# Side-chain replacements in a minibinder against a sulfurtransferase

The target was a sulfurtransferase from Xanthobacter autotrophicus, possibly a single domain of that protein. Its site combined aromatic-rich helices, a short strand and surrounding loops, and the binder was a 70-residue miniprotein with three helices. All structures and binding effects described here were inferred by computation, not observed in experiments.

Target sequence: GILDARFFSFYVGLEKRPNIAKAGHIPGATLFPFDANFAANGTYRPKEELARAYTAVGLGPQQTVAAYCNTAHVSAISWFVLHELLGYRDVMLYDGSMLAWSKHGLPV

Starting binder: QLDFDEDADDDTAARDLARAMRRRGINLSPDILRQFRRLRRLIKRFRREHGLSLDEPIESREFGRTLRQD

Modelled complex:
Amino acid sequence: GILDARFFSFYVGLEKRPNIAKAGHIPGATLFPFDANFAANGTYRPKEELARAYTAVGLGPQQTVAAYCNTAHVSAISWFVLHELLGYRDVMLYDGSMLAWSKHGLPV
Amino acid sequence: QLDFDEDADDDTAARDLARAMRRRGINLSPDILRQFRRLRRLIKRFRREHGLSLDEPIESREFGRTLRQD
């Protein structure tokens, strides 16, 4: 699977950072905004709650999942949640993210 | 702004993230902000040490090992 850690507006192409060449998301990416990982008090949600939420969007611990955002920084948090908290065996961090993807003219 | 300039120092990036999250009603804990800074630093170091381009994804097993050793 592919995990898009951005906000909904970036995922659907209503917003784009100025330095990103294309609006939208990597084809086949599942949206799970990185802020959804946190309770209002700024700590991670309970692991059981996070596991159910990620399952609800179609991801699972047996899948290979690549996480990305616009320029990599926040998707590292999503990587940590999947790999270190939820025990996903095979998580990759595509920290080049939409910056690298769109720069090479790849489809959105 | 959720994603920051790659050239921004880690403290600036953490402050900008904290501000963006407060606008969304989330006051990120100091522990999460420290983790964010640490992950940024480790990713930059990992790519430099392994000669990885931004087109090359970082795999969990190797990076997870680096994270635990730091």

Each design made one or two replacements in the parent sequence, meaning the best binder up to that point, and was compared with it.

## 1. Met21Asn

Met21, in the binder's first helix, lay against target Phe34, Asp35 and Phe38. Replacing it with asparagine was expected to reduce affinity. Asn21 hardly reached those residues, and neighbouring binder Ile26 lost contact with target Asp35. A short polar amide probably could not cover the aromatic patch as methionine had.

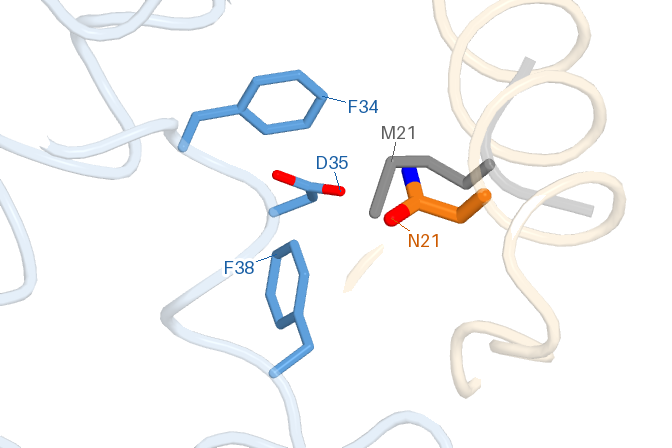
Met21Asn is shown with target Phe34, Asp35 and Phe38, with the old side chain gray, the new one orange and target residues blue. Dashes in these pictures mark polar contacts in a single prediction; the description keeps to bonds found in a majority of the models.

## 2. Asp5Glu and Phe63His

Binder loop residue Asp5 had no lasting partner, while Phe63, in the third helix, rested on target Trp79. Together, Asp5Glu and Phe63His were expected to reduce affinity. Neither new residue engaged the target consistently, and the binder settled differently, losing hydrogen bonds to target His73 and His104 while gaining others. Weaker cover of Trp79 was a plausible cause, though the replacements were not separated.

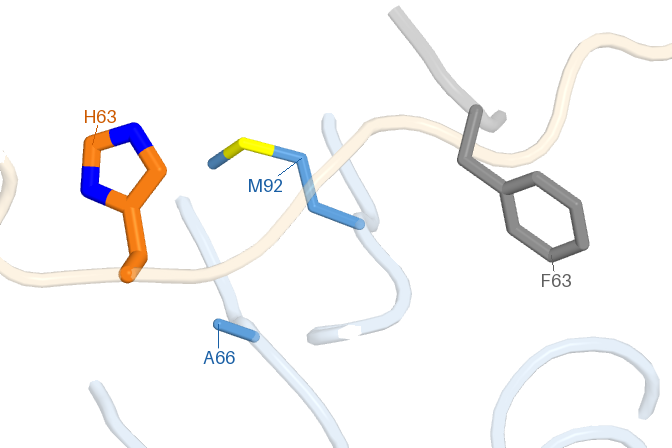
Phe63His is shown near target Ala66 and Met92, with the old binder overlaid on the new pose.

## 3. Leu28Phe and Ser60Glu

Leu28, in a binder loop, touched target Phe38. Ser60, in the third helix, hydrogen-bonded to target Trp79 and the Val91 backbone and lay against His83. Lower affinity was expected from Leu28Phe with Ser60Glu.

Phe28 kept Phe38 and added target Gly42. Glu60 formed a hydrogen bond to His83 but gave up serine's bonds and approached target Asp90. That loss and the meeting of like charges may explain the result, although Phe28 could have contributed.

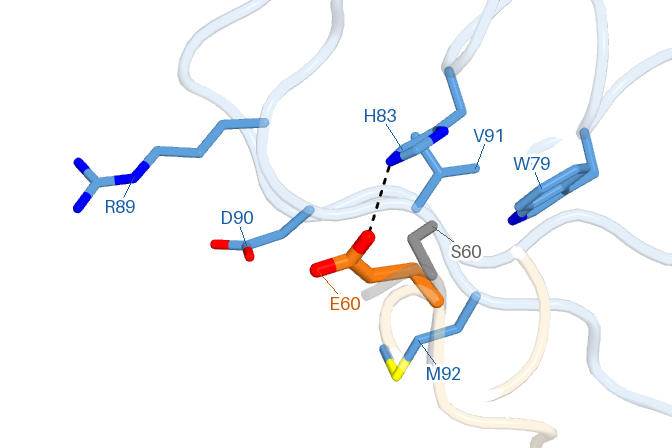
Ser60Glu is shown with target Trp79, His83, Arg89, Asp90, Val91 and Met92.

## 4. Leu54Arg

Leu54, in the loop between the binder's second and third helices, leaned on target Gly96. Arginine here was expected to leave affinity about the same. Arg54 made a backbone-to-backbone hydrogen bond with Gly96, while binder Asp55 lost its packing against target His104. The changes may have offset each other.

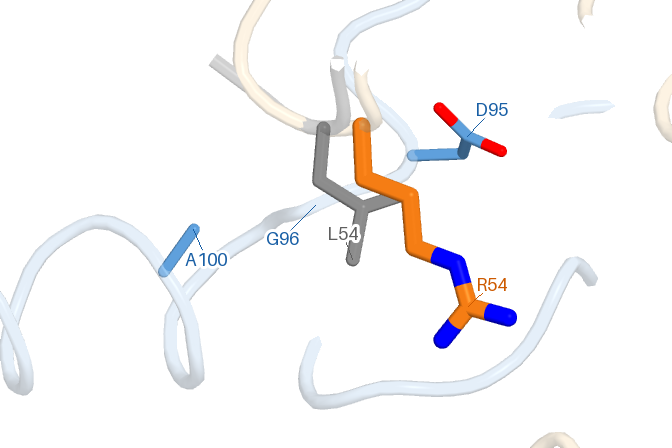
Leu54Arg is shown with target Asp95, Gly96 and Ala100.

## 5. Leu54Asp

The same leucine beside target Gly96 became aspartate. No appreciable change in affinity was expected. Asp54 touched target Ala100 and formed a salt bridge with Lys103, but binder Asp55 lost its hydrogen bond to target His104. Tolerance of either charge suggested an exposed position, where water would weaken the value of an ion pair.

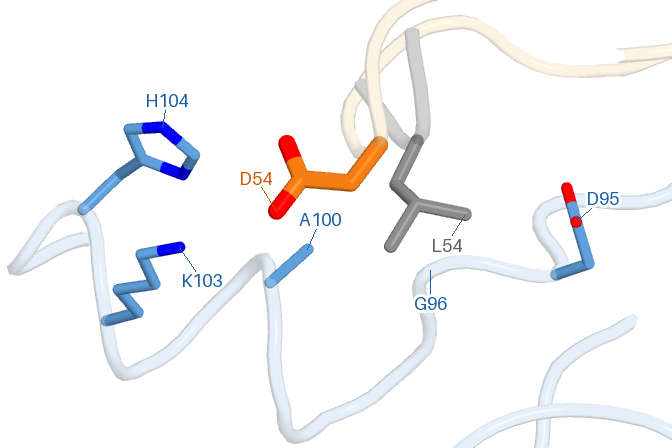
Leu54Asp is shown with target Asp95, Gly96, Ala100, Lys103 and His104.

## 6. Phe4Tyr

Phe4, in the binder's opening loop, hydrogen-bonded through its backbone to target Thr71. With tyrosine, affinity was expected to hold roughly steady. Tyr4 only grazed target Arg17 and Thr71, so the added hydroxyl apparently found no useful partner, and the lost bond seemed to matter little.

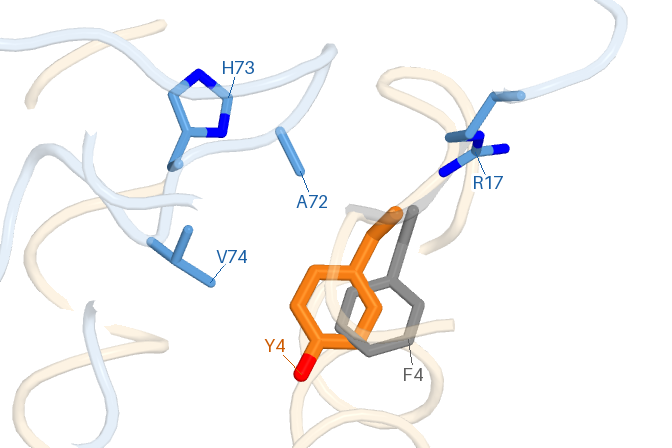
Phe4Tyr is shown with target Arg17, Ala72, His73 and Val74.

## 7. Ser29Thr

Binder loop residue Ser29 made two kinds of hydrogen bond to the backbone of target Gly42, one through its own backbone. Threonine was expected to give similar affinity. Thr29 rested against Gly42 without either bond, and binder Phe36 lost contact with target Val74. The contacts did not explain why these losses were tolerated.

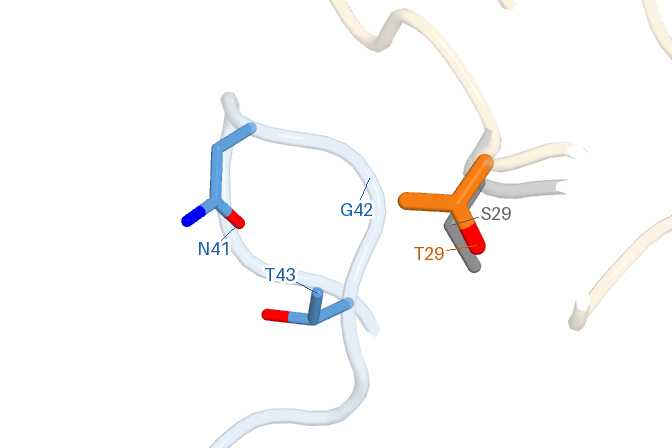
Ser29Thr is shown with target Asn41, Gly42 and Thr43.

## 8. Arg24Lys

Arg24, in the binder's first helix, lay along target Phe7 and formed a salt bridge with Asp35. The lysine replacement was expected to have little effect on affinity. Lys24 kept the Phe7 contact but not the bridge, suggesting that the ion pair contributed little.

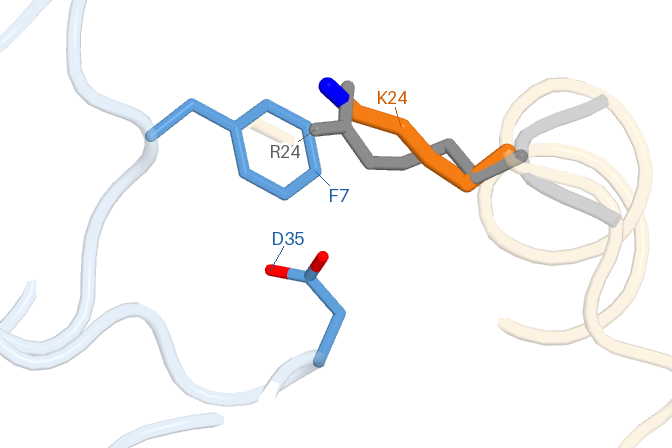
Arg24Lys is shown with target Phe7 and Asp35.

## 9. Leu28Met and Phe63Glu

Binder Leu28 and Phe63 covered target Phe38 and Trp79, respectively. Changing them to methionine and glutamate was expected to reduce affinity. Met28 retained Phe38, but Glu63 scarcely met Trp79, and binder Leu67 lost target Phe80 and Glu84. A carboxylate was probably a poor partner for the indole face, although a cost from Met28 could not be excluded.

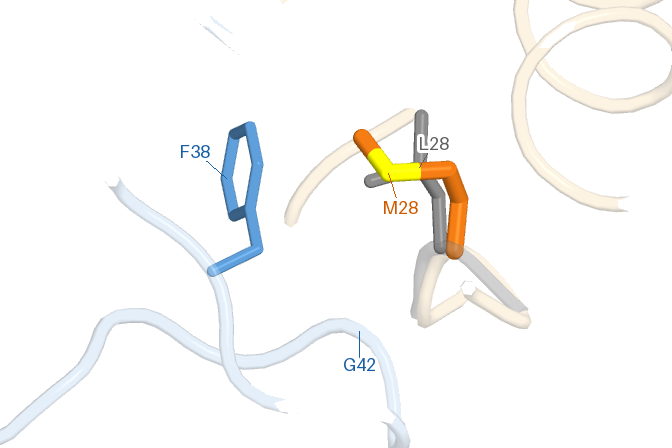
Leu28Met is shown with target Phe38 and Gly42.

## 10. Glu6Ser

Glu6, in the binder's opening loop, only brushed target His73. Affinity was expected to stay much the same with serine. Ser6 had similarly faint contact with target Thr71, consistent with a position on the fringe of the interface.

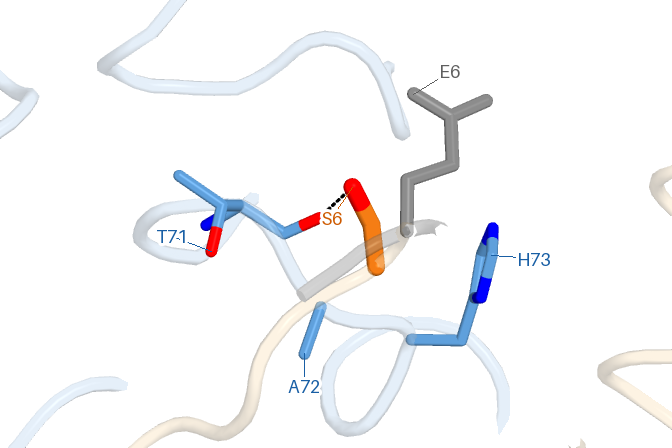
Glu6Ser is shown with target Thr71, Ala72 and His73.

## 11. Asp5Gln

Binder Asp5, a loop residue without a regular target partner, became glutamine. This design was expected to match the parent sequence in affinity. Gln5 also stayed clear of the target. That tolerance made Phe63His the likelier cause in design 2, without proving it.

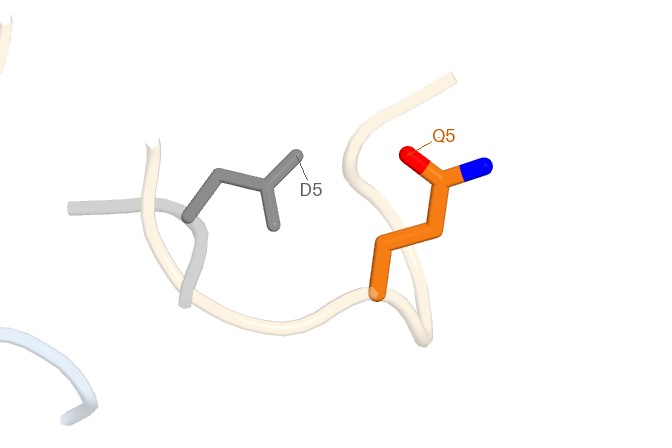
Asp5Gln is shown with the old binder overlaid on the new pose and no target residue near enough to draw.

## 12. Ser29Tyr and Ile58Trp

In the binder's loops, Ser29 bonded to target Gly42, and Ile58 shared a backbone hydrogen bond with Leu93 of the target's strand. Introducing tyrosine and tryptophan, respectively, was expected to reduce affinity.

Tyr29 kept the backbone-to-backbone bond and touched target Thr43. Trp58 lay against target Asp95 without the Leu93 bond, and nearby binder residues lost packing with target Gly96, His104 and His83. The bulky indole may have unseated this loop, but neither replacement was tested alone.

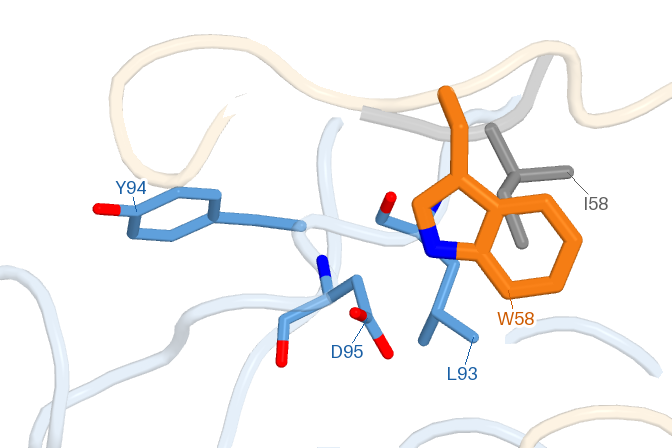
Ile58Trp is shown with target Leu93, Tyr94 and Asp95.

## 13. Gly64Ala

Gly64, in the binder's third helix, made only glancing contact with target Trp79 and Glu84. Alanine was expected to enhance affinity, and this design became the parent sequence. The new methyl group sat against Trp79, with no other contacts changing. It probably filled a small gap, and alanine's greater helix preference may also have helped.

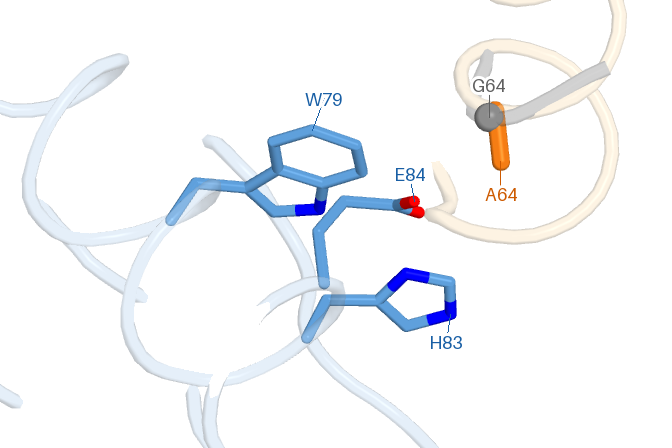
Gly64Ala is shown with target Trp79, His83 and Glu84.

## 14. Leu54Arg

Binder Leu54, still touching target Gly96, was replaced with arginine in the parent sequence carrying Ala64. Affinity was expected to remain essentially unchanged. Arg54 again bonded to Gly96 backbone to backbone, and binder Asp3 gained a backbone hydrogen bond to target Arg17. As before, position 54 seemed indifferent to side-chain charge.

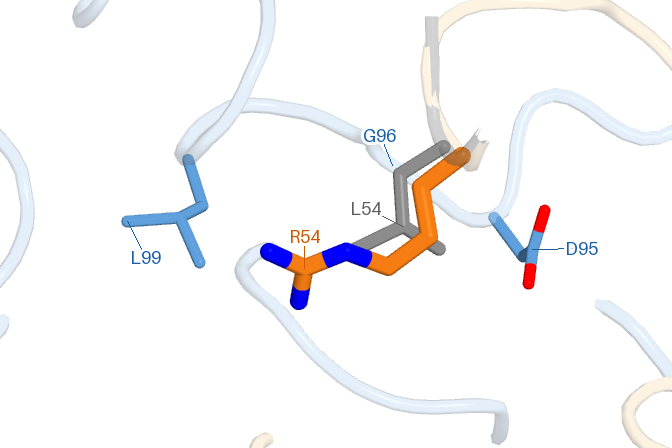
Leu54Arg is shown with target Asp95, Gly96 and Leu99.

## 15. Lys44Arg

Lys44, in the binder's second helix, had no persistent contact with the target. Arginine was expected neither to enhance nor to reduce affinity noticeably. Arg44 found no partner either, so the interface probably felt little of this charge-preserving exchange.

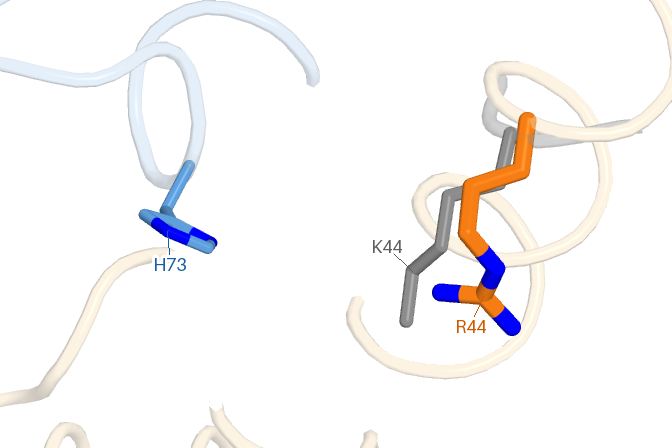
Lys44Arg is shown with target His73.

## 16. Ile26Leu and Leu67Tyr

Binder loop residue Ile26 touched target Asp35, while Leu67, in the third helix, spanned target Trp79, Phe80 and Glu84. Enhanced affinity was expected from Ile26Leu with Leu67Tyr, and both joined Ala64 in the parent sequence.

Leu26 now lay against target Phe38 and Ala40, more natural partners for a hydrocarbon side chain, and Tyr67 kept all three of leucine's neighbours. Binder Leu39 reached Trp79 and Asp3 formed a salt bridge with target Arg17, although some packing disappeared, including binder Met21 against Phe38. Better cover of the aromatic patches was a plausible reason, but the credit could not be divided.

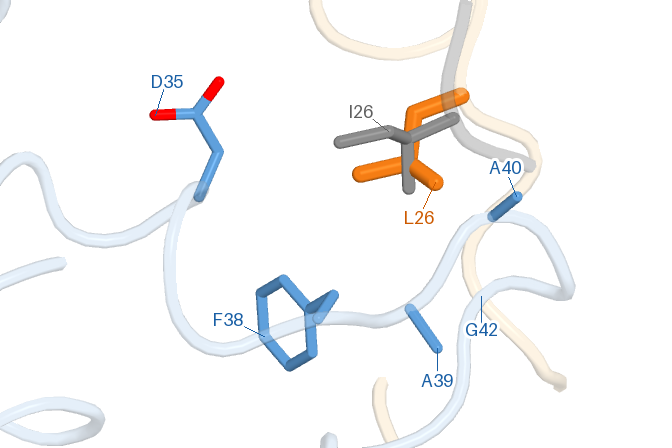
Ile26Leu is shown with target Asp35, Phe38, Ala39, Ala40 and Gly42.

## 17. Arg47His and Phe63Leu

Arg47, in the binder's second helix, formed a salt bridge with target Asp95, and Phe63 contacted target Trp79. The combination of Arg47His and Phe63Leu was expected to reduce affinity. His47 touched Asp95 without the bridge. Leu63 still met Trp79, but binder Tyr67 no longer did. The missing charge, the missing ring or both could have been responsible.

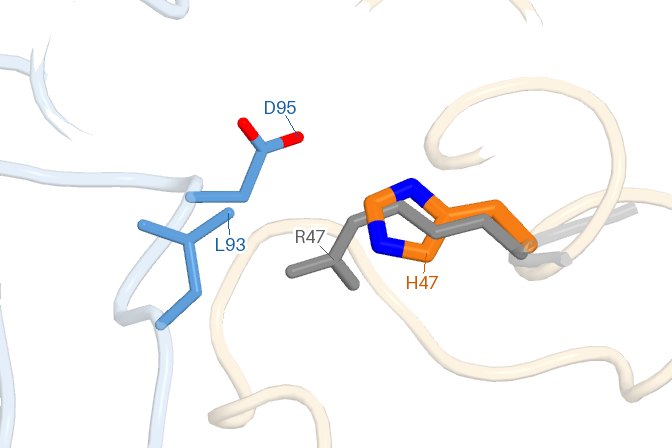
Arg47His is shown with target Leu93 and Asp95.

## 18. Arg47Glu and Arg68Lys

Binder Arg47 paired with target Asp95, and Arg68, in the third helix, with target Glu84. With Arg47Glu and Arg68Lys, affinity was expected to fall. Lys68 preserved its salt bridge, whereas Glu47 put a negative charge beside Asp95. The bonds from binder Asp3 to target Arg17 and binder Ser60 to target Trp79 also broke. Repulsion at Asp95 was the likeliest explanation, though it was not isolated.

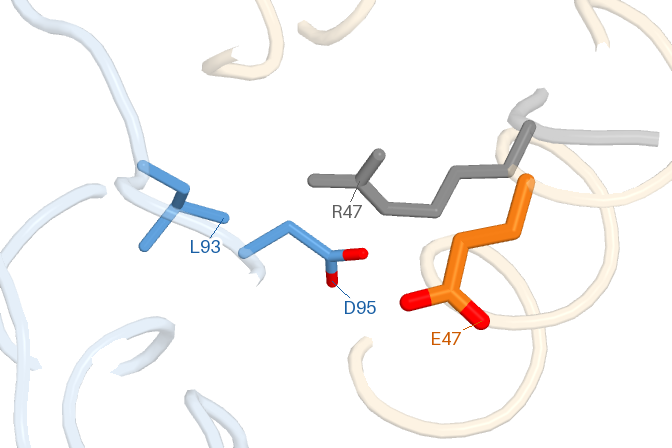
Arg47Glu is shown with target Leu93 and Asp95.

## The resulting binder

Design 16 was the best overall, carrying Ile26Leu, Gly64Ala and Leu67Tyr. Its interface was modelled with confidence, and it was expected to have far greater affinity than the starting binder.

Final binder: QLDFDEDADDDTAARDLARAMRRRGLNLSPDILRQFRRLRRLIKRFRREHGLSLDEPIESREFARTYRQD

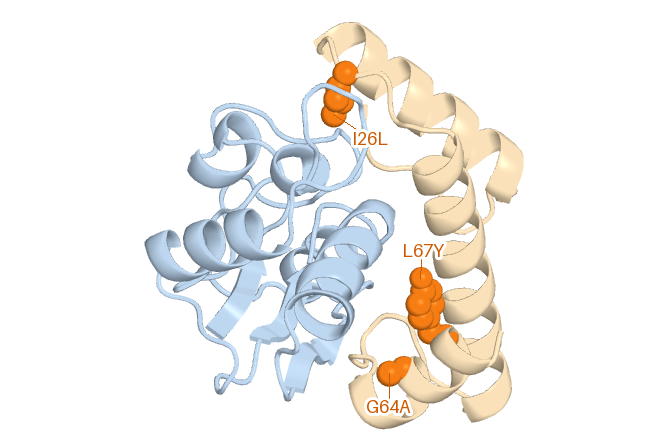
The final complex is shown with the target pale blue, the binder pale orange and the side chains that differ from the start as orange spheres.

## What this target wanted

The predictions favored nonpolar cover of two aromatic patches. Target Phe34 and Phe38 were covered by binder Leu17, Met21, Leu26, Leu28 and Ile32, and a short polar residue at 21 was unfavorable. Target Trp79 was met by binder Leu39, Phe63, Ala64 and Tyr67. Alanine in place of glycine at 64 was the only gain traced to a single replacement. Every design that removed Phe63 had lower predicted affinity, although each carried a second change. Between the patches, binder Gln35, Phe36 and Arg40 engaged target Tyr44, Ile77 and His73, respectively, but were never varied.

Along the target's strand, the predictions favored keeping binder Ile58 with its backbone bond to Leu93, a small hydrogen-bonding serine at 60, and arginine at 47 opposite Asp95. They argued against tryptophan at 58 and against acidic side chains at 47, 60 or 63, with the caution that all this evidence came from paired replacements. The single replacements at binder positions 4, 5, 6, 24, 29, 44 and 54 changed predicted affinity little, even when they made or broke a salt bridge.